# Editing an antibody Fv against a bacterial DUF4180 domain-containing protein

Target, a bacterial DUF4180 domain-containing protein: MSTERHDPDRVLHLDPAGPLVSTSDDTSDLIGDAWANARDTVAVPVARLDPRFFDLASGFAGAVAQKFVNYRIRLAVVGDVTAYESASRAFRDWVRESNRGDHVWFVADEAALAERLRG

Starting Fv, numbered sequentially along each chain: VH: EVQLVESGGGLVKPGGSLRLSCAASGFEFDEFFMHWVRQTPEKRLEWVATITHNGRRKYFPDSVKGRFTISRDNAKNSLYLQMNSLRAEDTAVYYCARDYLPVGKYSPFGMSVWGQGTTVTVSS VL: DIVMTQTPLSLSVTPGQPASISCKSSQRDDSWRADYFLNWYLQKPGQSPQLLIYYVSTRASGVPDRFSGSGSGTDFTLKISRVEAEDVGVYYCMQAAFPPFTFGGGTKVEIK

All structures and effects on binding were computed, not measured.

## Round 1: heavy-chain H53N/P108Y, light-chain W32D

Heavy-chain H53 hydrogen-bonded to target D25 and P108 rested on target Y71, while light-chain W32 lay across target R72, I73, R74 and H103. Predicted affinity decreased, and the starting Fv remained the current lead. N53 kept the hydrogen bond, but Y108 only grazed target Y71 and D32 found no stable partner. Lost packing at either site may have been responsible.

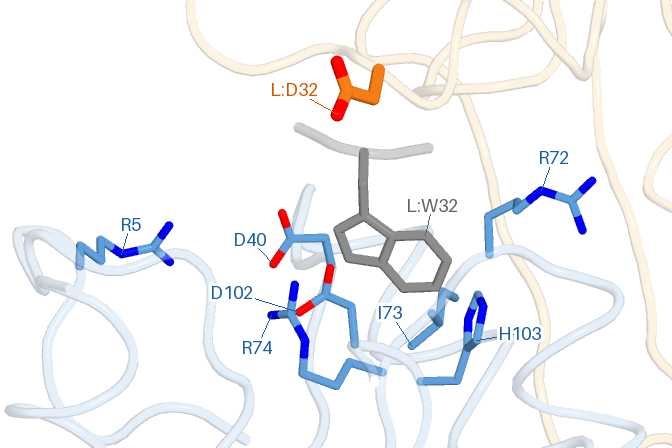
Light-chain W32D, with the old side chain gray, the new one orange and target residues, including R72, I73, R74 and H103, blue. Each close-up shows one of several predicted models, with close polar atoms joined by dashes; some don't hold up in repeat predictions, and the text doesn't count them.

## Round 2: heavy-chain S107P

S107, in CDR-H3, sat against target Y71. Proline was predicted to be tolerated, with no clear gain, and was not kept. It made no lasting target contact, suggesting that the serine's packing contributed little.

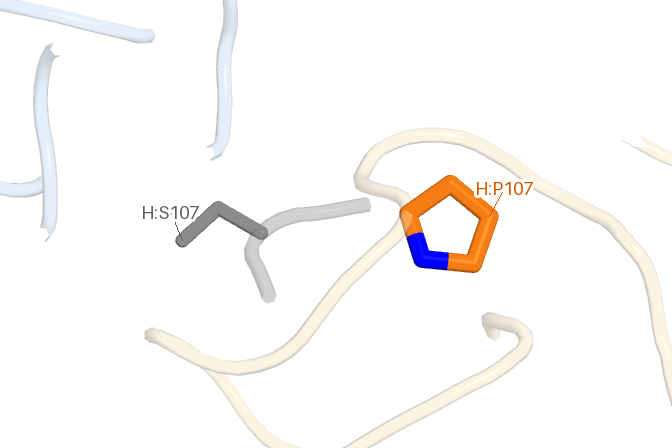
Heavy-chain S107P, with the old binder overlaid on the new pose and no target residue near enough to draw.

## Round 3: light-chain P99A

P99, in CDR-L3, packed against target W35 and A36. The edit was predicted to strengthen binding and entered the current lead. A99 retained both contacts and added a backbone-to-backbone hydrogen bond with target W35, while heavy-chain F109 reached target I31. Unlike proline, alanine has a backbone NH to donate, a plausible source of the gain.

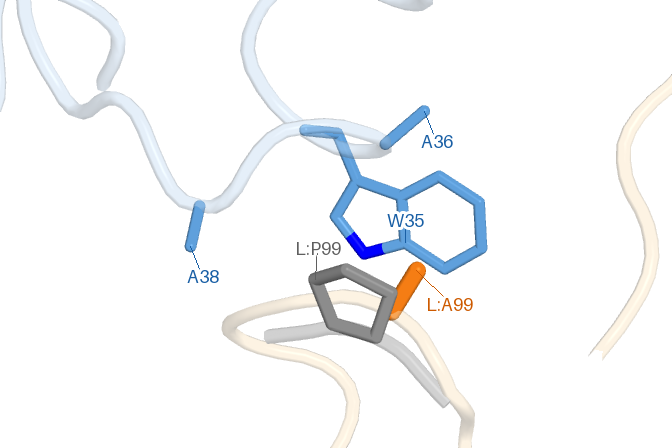
Light-chain P99A beside target W35, A36 and A38.

## Round 4: heavy-chain F32Y

F32, in CDR-H1, had no persistent contact with the target. Predicted affinity was essentially unchanged, and the current lead stood. Tyrosine also stayed clear of the target, so its hydroxyl probably had nothing to add. Heavy-chain Y59 lost its hydrogen bond to the target G32 backbone without evident cost.

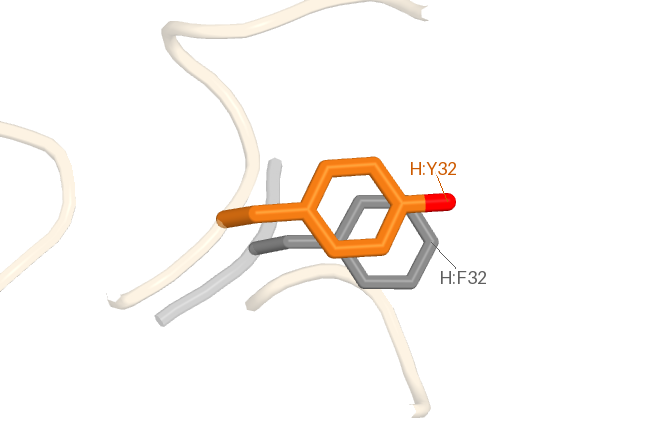
Heavy-chain F32Y, with no target residue near enough to draw.

## Round 5: heavy-chain R57H/F109Y, light-chain A97V

Heavy-chain R57 formed salt bridges with target D29 and D33, and F109 nestled among target I31, W35 and Y71. Light-chain A97 brushed target W35. The calculation disfavored the combination, which was dropped. H57 packed against and hydrogen-bonded to target D29 but made neither salt bridge, whereas Y109 and V97 kept their predecessors' contacts. Losing a positive charge beside the acidic helix was a likely cause, though a hydroxyl in the hydrophobic patch could also have contributed.

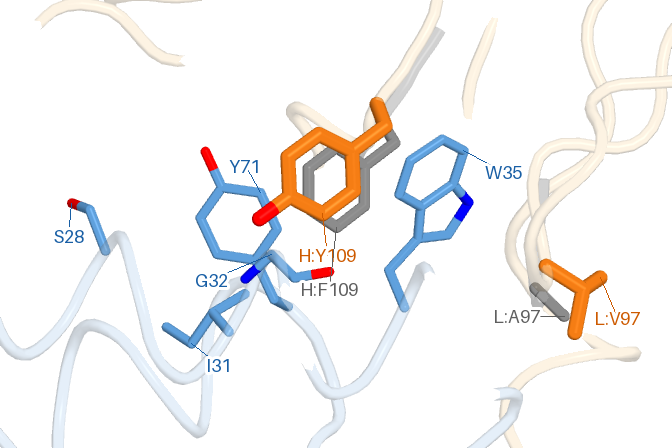
Heavy-chain F109Y and light-chain A97V near target I31, W35 and Y71.

## Round 6: heavy-chain R56K/F109T, light-chain A99L

Heavy-chain R56 paired with target D26 and D29, and F109 covered target I31, W35 and Y71. Light-chain A99 touched target W35 and A36 and bonded to the W35 backbone. Predicted affinity decreased sharply, and the edits were discarded. The complex could not be modelled reliably, so contacts offered no explanation. Threonine may have been too small for its site, or leucine too bulky.

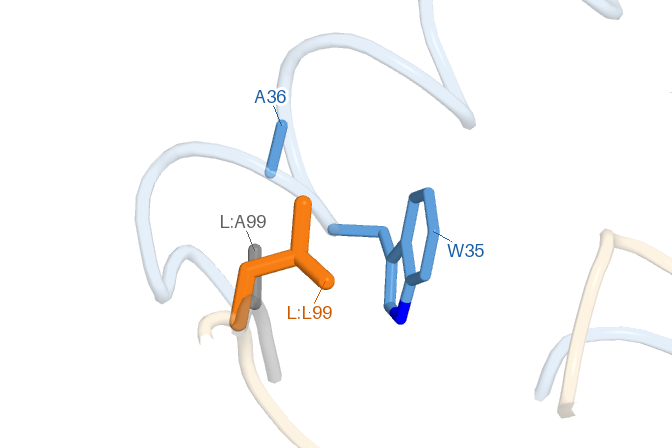
Light-chain A99L beside target W35 and A36.

## Round 7: heavy-chain G55S, light-chain W32E/F98M

Heavy-chain G55 had no stable target partner. Light-chain W32 spanned target R72, I73, R74 and H103, and F98 lay along target A38, R39 and D40. The set was predicted to be tolerated but did not displace the current lead. S55 remained unengaged, E32 touched only target R72, and M98 only target A38. The broad packing of the two aromatics therefore seemed dispensable, unless something offset its loss, such as glutamate's attraction to nearby arginines.

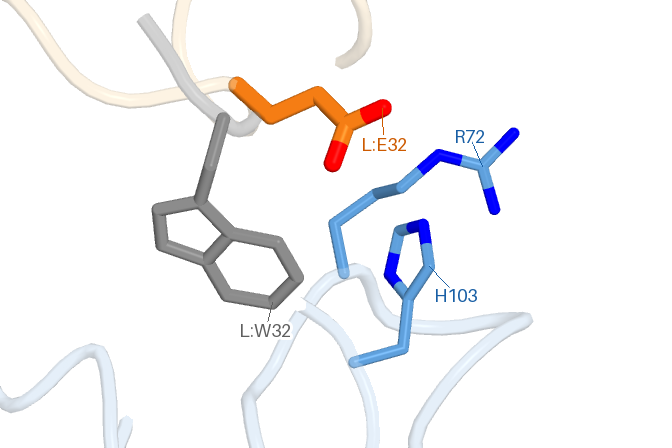
Light-chain W32E near target R72 and H103, with the old binder overlaid on the new pose.

## Round 8: heavy-chain Y59S/Y106T, light-chain A97L

Heavy-chain Y59 lay against target G32, W35 and A36 and hydrogen-bonded to G32 and D33. Heavy-chain Y106 contacted target N70 and R72, and light-chain A97 skimmed target W35. These edits were predicted to be severely damaging and were not retained. S59 reached only target A36, T106 grazed target N70 and Y71, and L97 held no contact. Heavy-chain W47 also lost its packing, and R56 and R57 each lost a salt bridge, suggesting that removing the tyrosine rings loosened the wider interface.

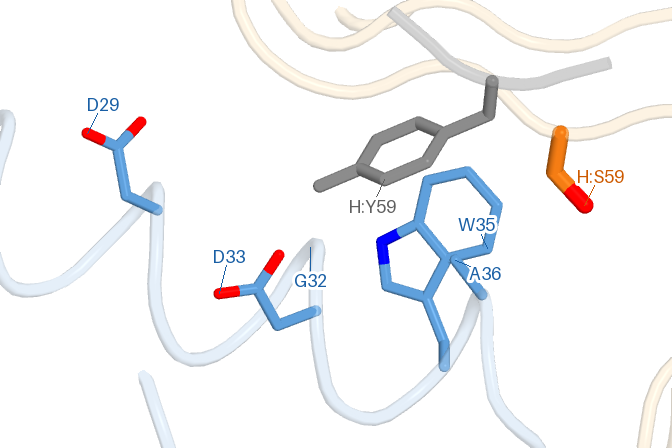
Heavy-chain Y59S near target G32, D33, W35 and A36.

## Round 9: heavy-chain Y106R/F109G, light-chain F98I

Heavy-chain Y106 packed against target N70 and R72, hydrogen-bonding to the latter, and F109 met target I31, W35 and Y71. Light-chain F98 followed the target loop from A38 to D40. The variant was strongly disfavored by the calculation, leaving the current lead in place. R106 sat close to target R72, G109 lost the packing, and I98 kept only target A38. Light-chain A99 also lost its backbone hydrogen bond. Charge repulsion and an uncovered hydrophobic patch were both plausible causes.

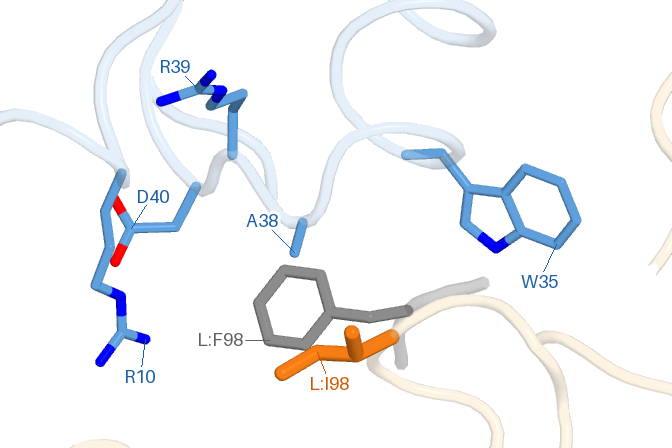
Light-chain F98I near target R10, A38, R39 and D40.

## Round 10: heavy-chain Y59W/Y106L, light-chain F101S

Heavy-chain Y59 combined packing and hydrogen bonds around target G32 and D33, and Y106 engaged target N70 and R72. Light-chain F101 leaned on target W35. The edits were predicted to weaken binding and were set aside. W59 still covered the helix but without hydrogen bonds, while L106 and S101 scarcely reached target N70 and W35, respectively. Retaining a ring at heavy-chain position 59 may have made the decline smaller than in round 8, although the accompanying edits differed.

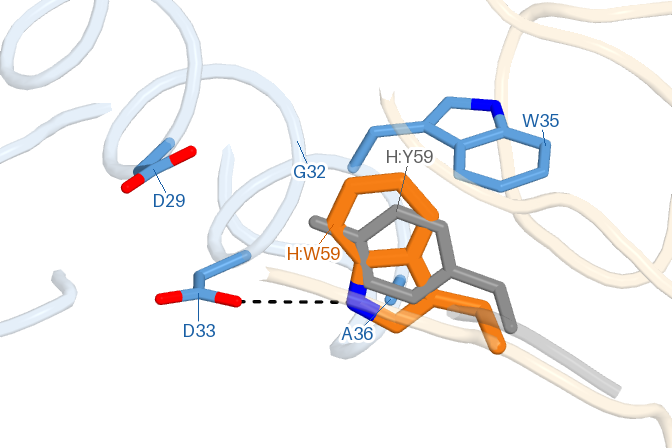
Heavy-chain Y59W beside target G32, D33, W35 and A36.

## Round 11: heavy-chain R57F/F109R, light-chain D30E

Heavy-chain R57 bridged target D29 and D33, and F109 occupied the patch formed by target I31, W35 and Y71. Light-chain D30 had no regular partner. A large decrease in predicted affinity ruled the variant out. No dependable pose emerged to explain it. On chemical grounds, removing a cation from the acidic site and adding one to the hydrophobic site were both likely mismatches.

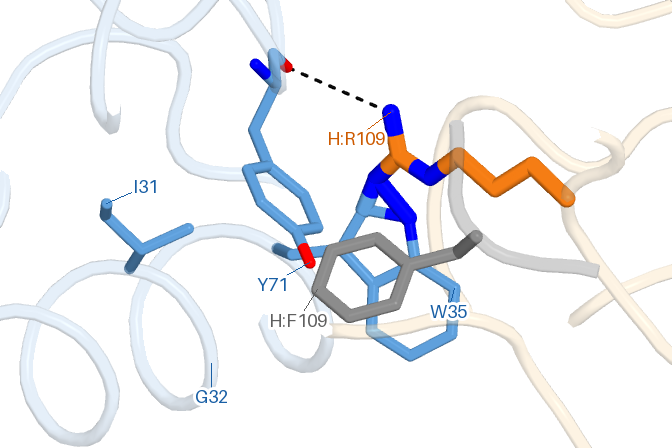
Heavy-chain F109R with target I31, G32, W35 and Y71.

## Round 12: heavy-chain Y59K/K105T, light-chain W32D

Heavy-chain Y59 contacted target G32, D33, W35 and A36, while K105 only skirted target N70. Light-chain W32 covered target R72 to R74 and H103. Binding was predicted to weaken greatly, so the current lead stayed. The pose was too uncertain for contacts to be assigned. Since an acidic replacement for W32 had been tolerated in round 7, losing Y59 was the stronger suspect, though aspartate need not behave like glutamate.

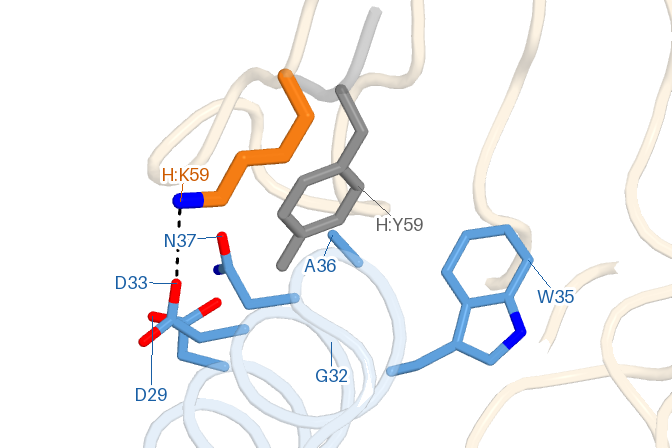
Heavy-chain Y59K with target D29, G32, D33, W35 and A36.

## Round 13: heavy-chain R57A/Y59V, light-chain W32F

Heavy-chain R57 and Y59 together held the target helix between D29 and A36, and light-chain W32 lay over target R72 and its neighbors. The calculation heavily disfavored this set, and it was discarded. The placement of the Fv was unreliable, leaving the new contacts unknown. Alanine and valine could supply neither the salt bridges nor the aromatic surface, which probably mattered more than exchanging one light-chain aromatic for another.

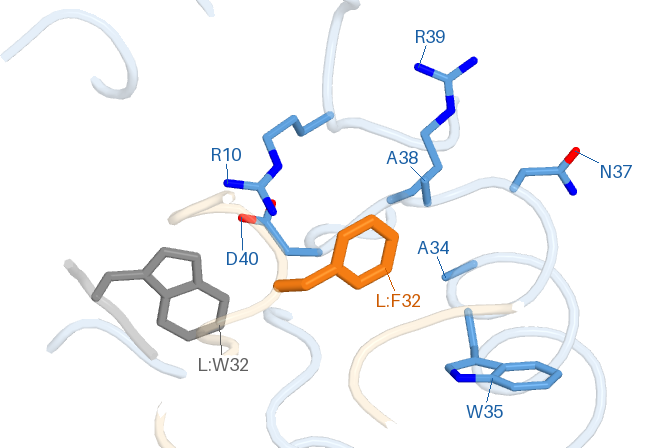
Light-chain W32F, with the variant overlaid on the earlier design's pose and target residues including R10, W35, A38, R39 and D40.

## Round 14: heavy-chain Y100F/P108T, light-chain A96S

In the current lead, neither heavy-chain Y100 nor P108 touched the target consistently, and light-chain A96 hydrogen-bonded through its backbone to target W35. Predicted affinity increased, and all three edits joined P99A in the current lead. F100 remained out of contact, T108 lightly touched target Y71, and S96 preserved the backbone bond. Heavy-chain S107 took over from Y106 in packing against target N70. These contacts did not clearly explain the gain. CDR-H3 may have settled differently, but no single edit could be credited.

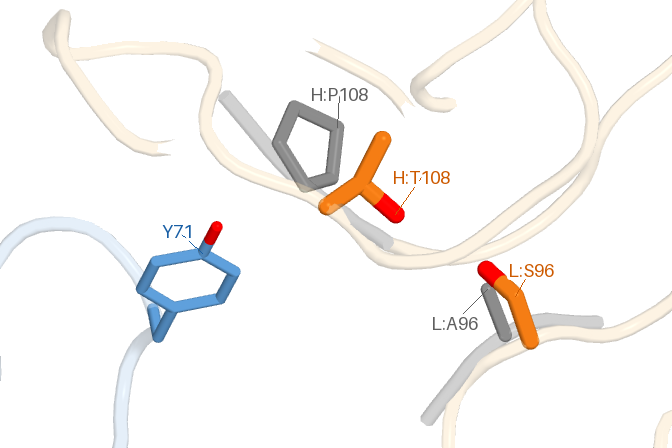
Light-chain A96S and heavy-chain P108T, shown with target Y71.

## Round 15: heavy-chain S107P, light-chain D30V/Y36S

Heavy-chain S107 rested on target N70 and Y71. Light-chain D30 brushed target R10, and Y36 packed against target R72. The combination was predicted to be damaging and was not adopted. P107 kept both contacts, V30 had none, and S36 replaced packing with a hydrogen bond to target R72. Because S107P alone had been neutral, albeit in the starting Fv, the light-chain edits seemed likelier causes, perhaps through losing a ring against one arginine or a negative charge near another.

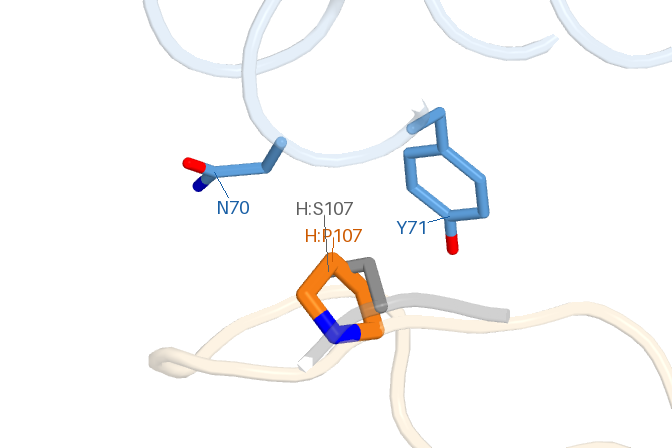
Heavy-chain S107P beside target N70 and Y71.

## The resulting design and the target's preferences

The best design came from round 14 and carried heavy-chain Y100F/P108T and light-chain A96S/P99A. Its predicted affinity was far above that of the starting Fv, and its interface was modelled with confidence.

Final Fv: VH: EVQLVESGGGLVKPGGSLRLSCAASGFEFDEFFMHWVRQTPEKRLEWVATITHNGRRKYFPDSVKGRFTISRDNAKNSLYLQMNSLRAEDTAVYYCARDFLPVGKYSTFGMSVWGQGTTVTVSS VL: DIVMTQTPLSLSVTPGQPASISCKSSQRDDSWRADYFLNWYLQKPGQSPQLLIYYVSTRASGVPDRFSGSGSGTDFTLKISRVEAEDVGVYYCMQSAFAPFTFGGGTKVEIK

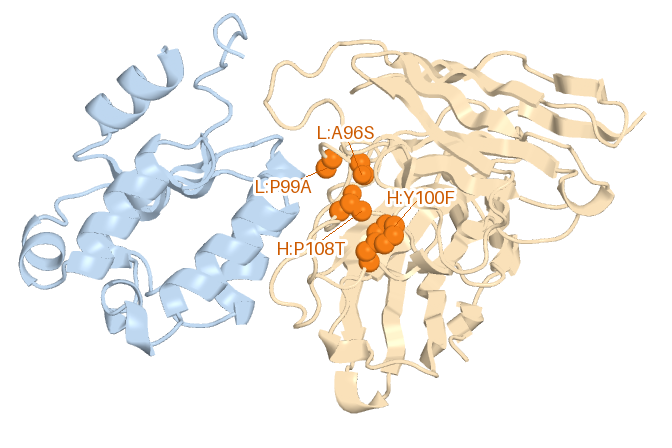
The whole final complex, with the target pale blue, the binder pale orange and side chains that differ from the start as orange spheres.

The predictions favored positive charge against the target's acidic helix and aromatic rings around its W35. Heavy-chain R56 and R57 supplied the salt bridges to target D26, D29 and D33, with heavy-chain H53 and N54 hydrogen-bonding to target D25. Heavy-chain Y59 offered the helix both a ring and a hydroxyl, and F109 gave a nonpolar face to target I31, W35 and Y71. Every variant that replaced R57, Y59 or F109 was disfavored, although each carried other edits too.

In the light chain, the clearest predicted preference was alanine over proline at position 99, leaving a small side chain and a backbone free to bond with target W35. Light-chain F101 against target W35 and Y36 against target R72 also appeared worth keeping. There was more latitude at light-chain positions 32 and 98, where glutamate and methionine were tolerated together, and the edits at heavy-chain 100 and 108 and light-chain 96 were advantageous as a set.

The calculations argued against combinations that shrank the central aromatics, removed the arginine facing target D29 and D33, or put positive charge into the hydrophobic patch or at heavy-chain position 106 beside target R72.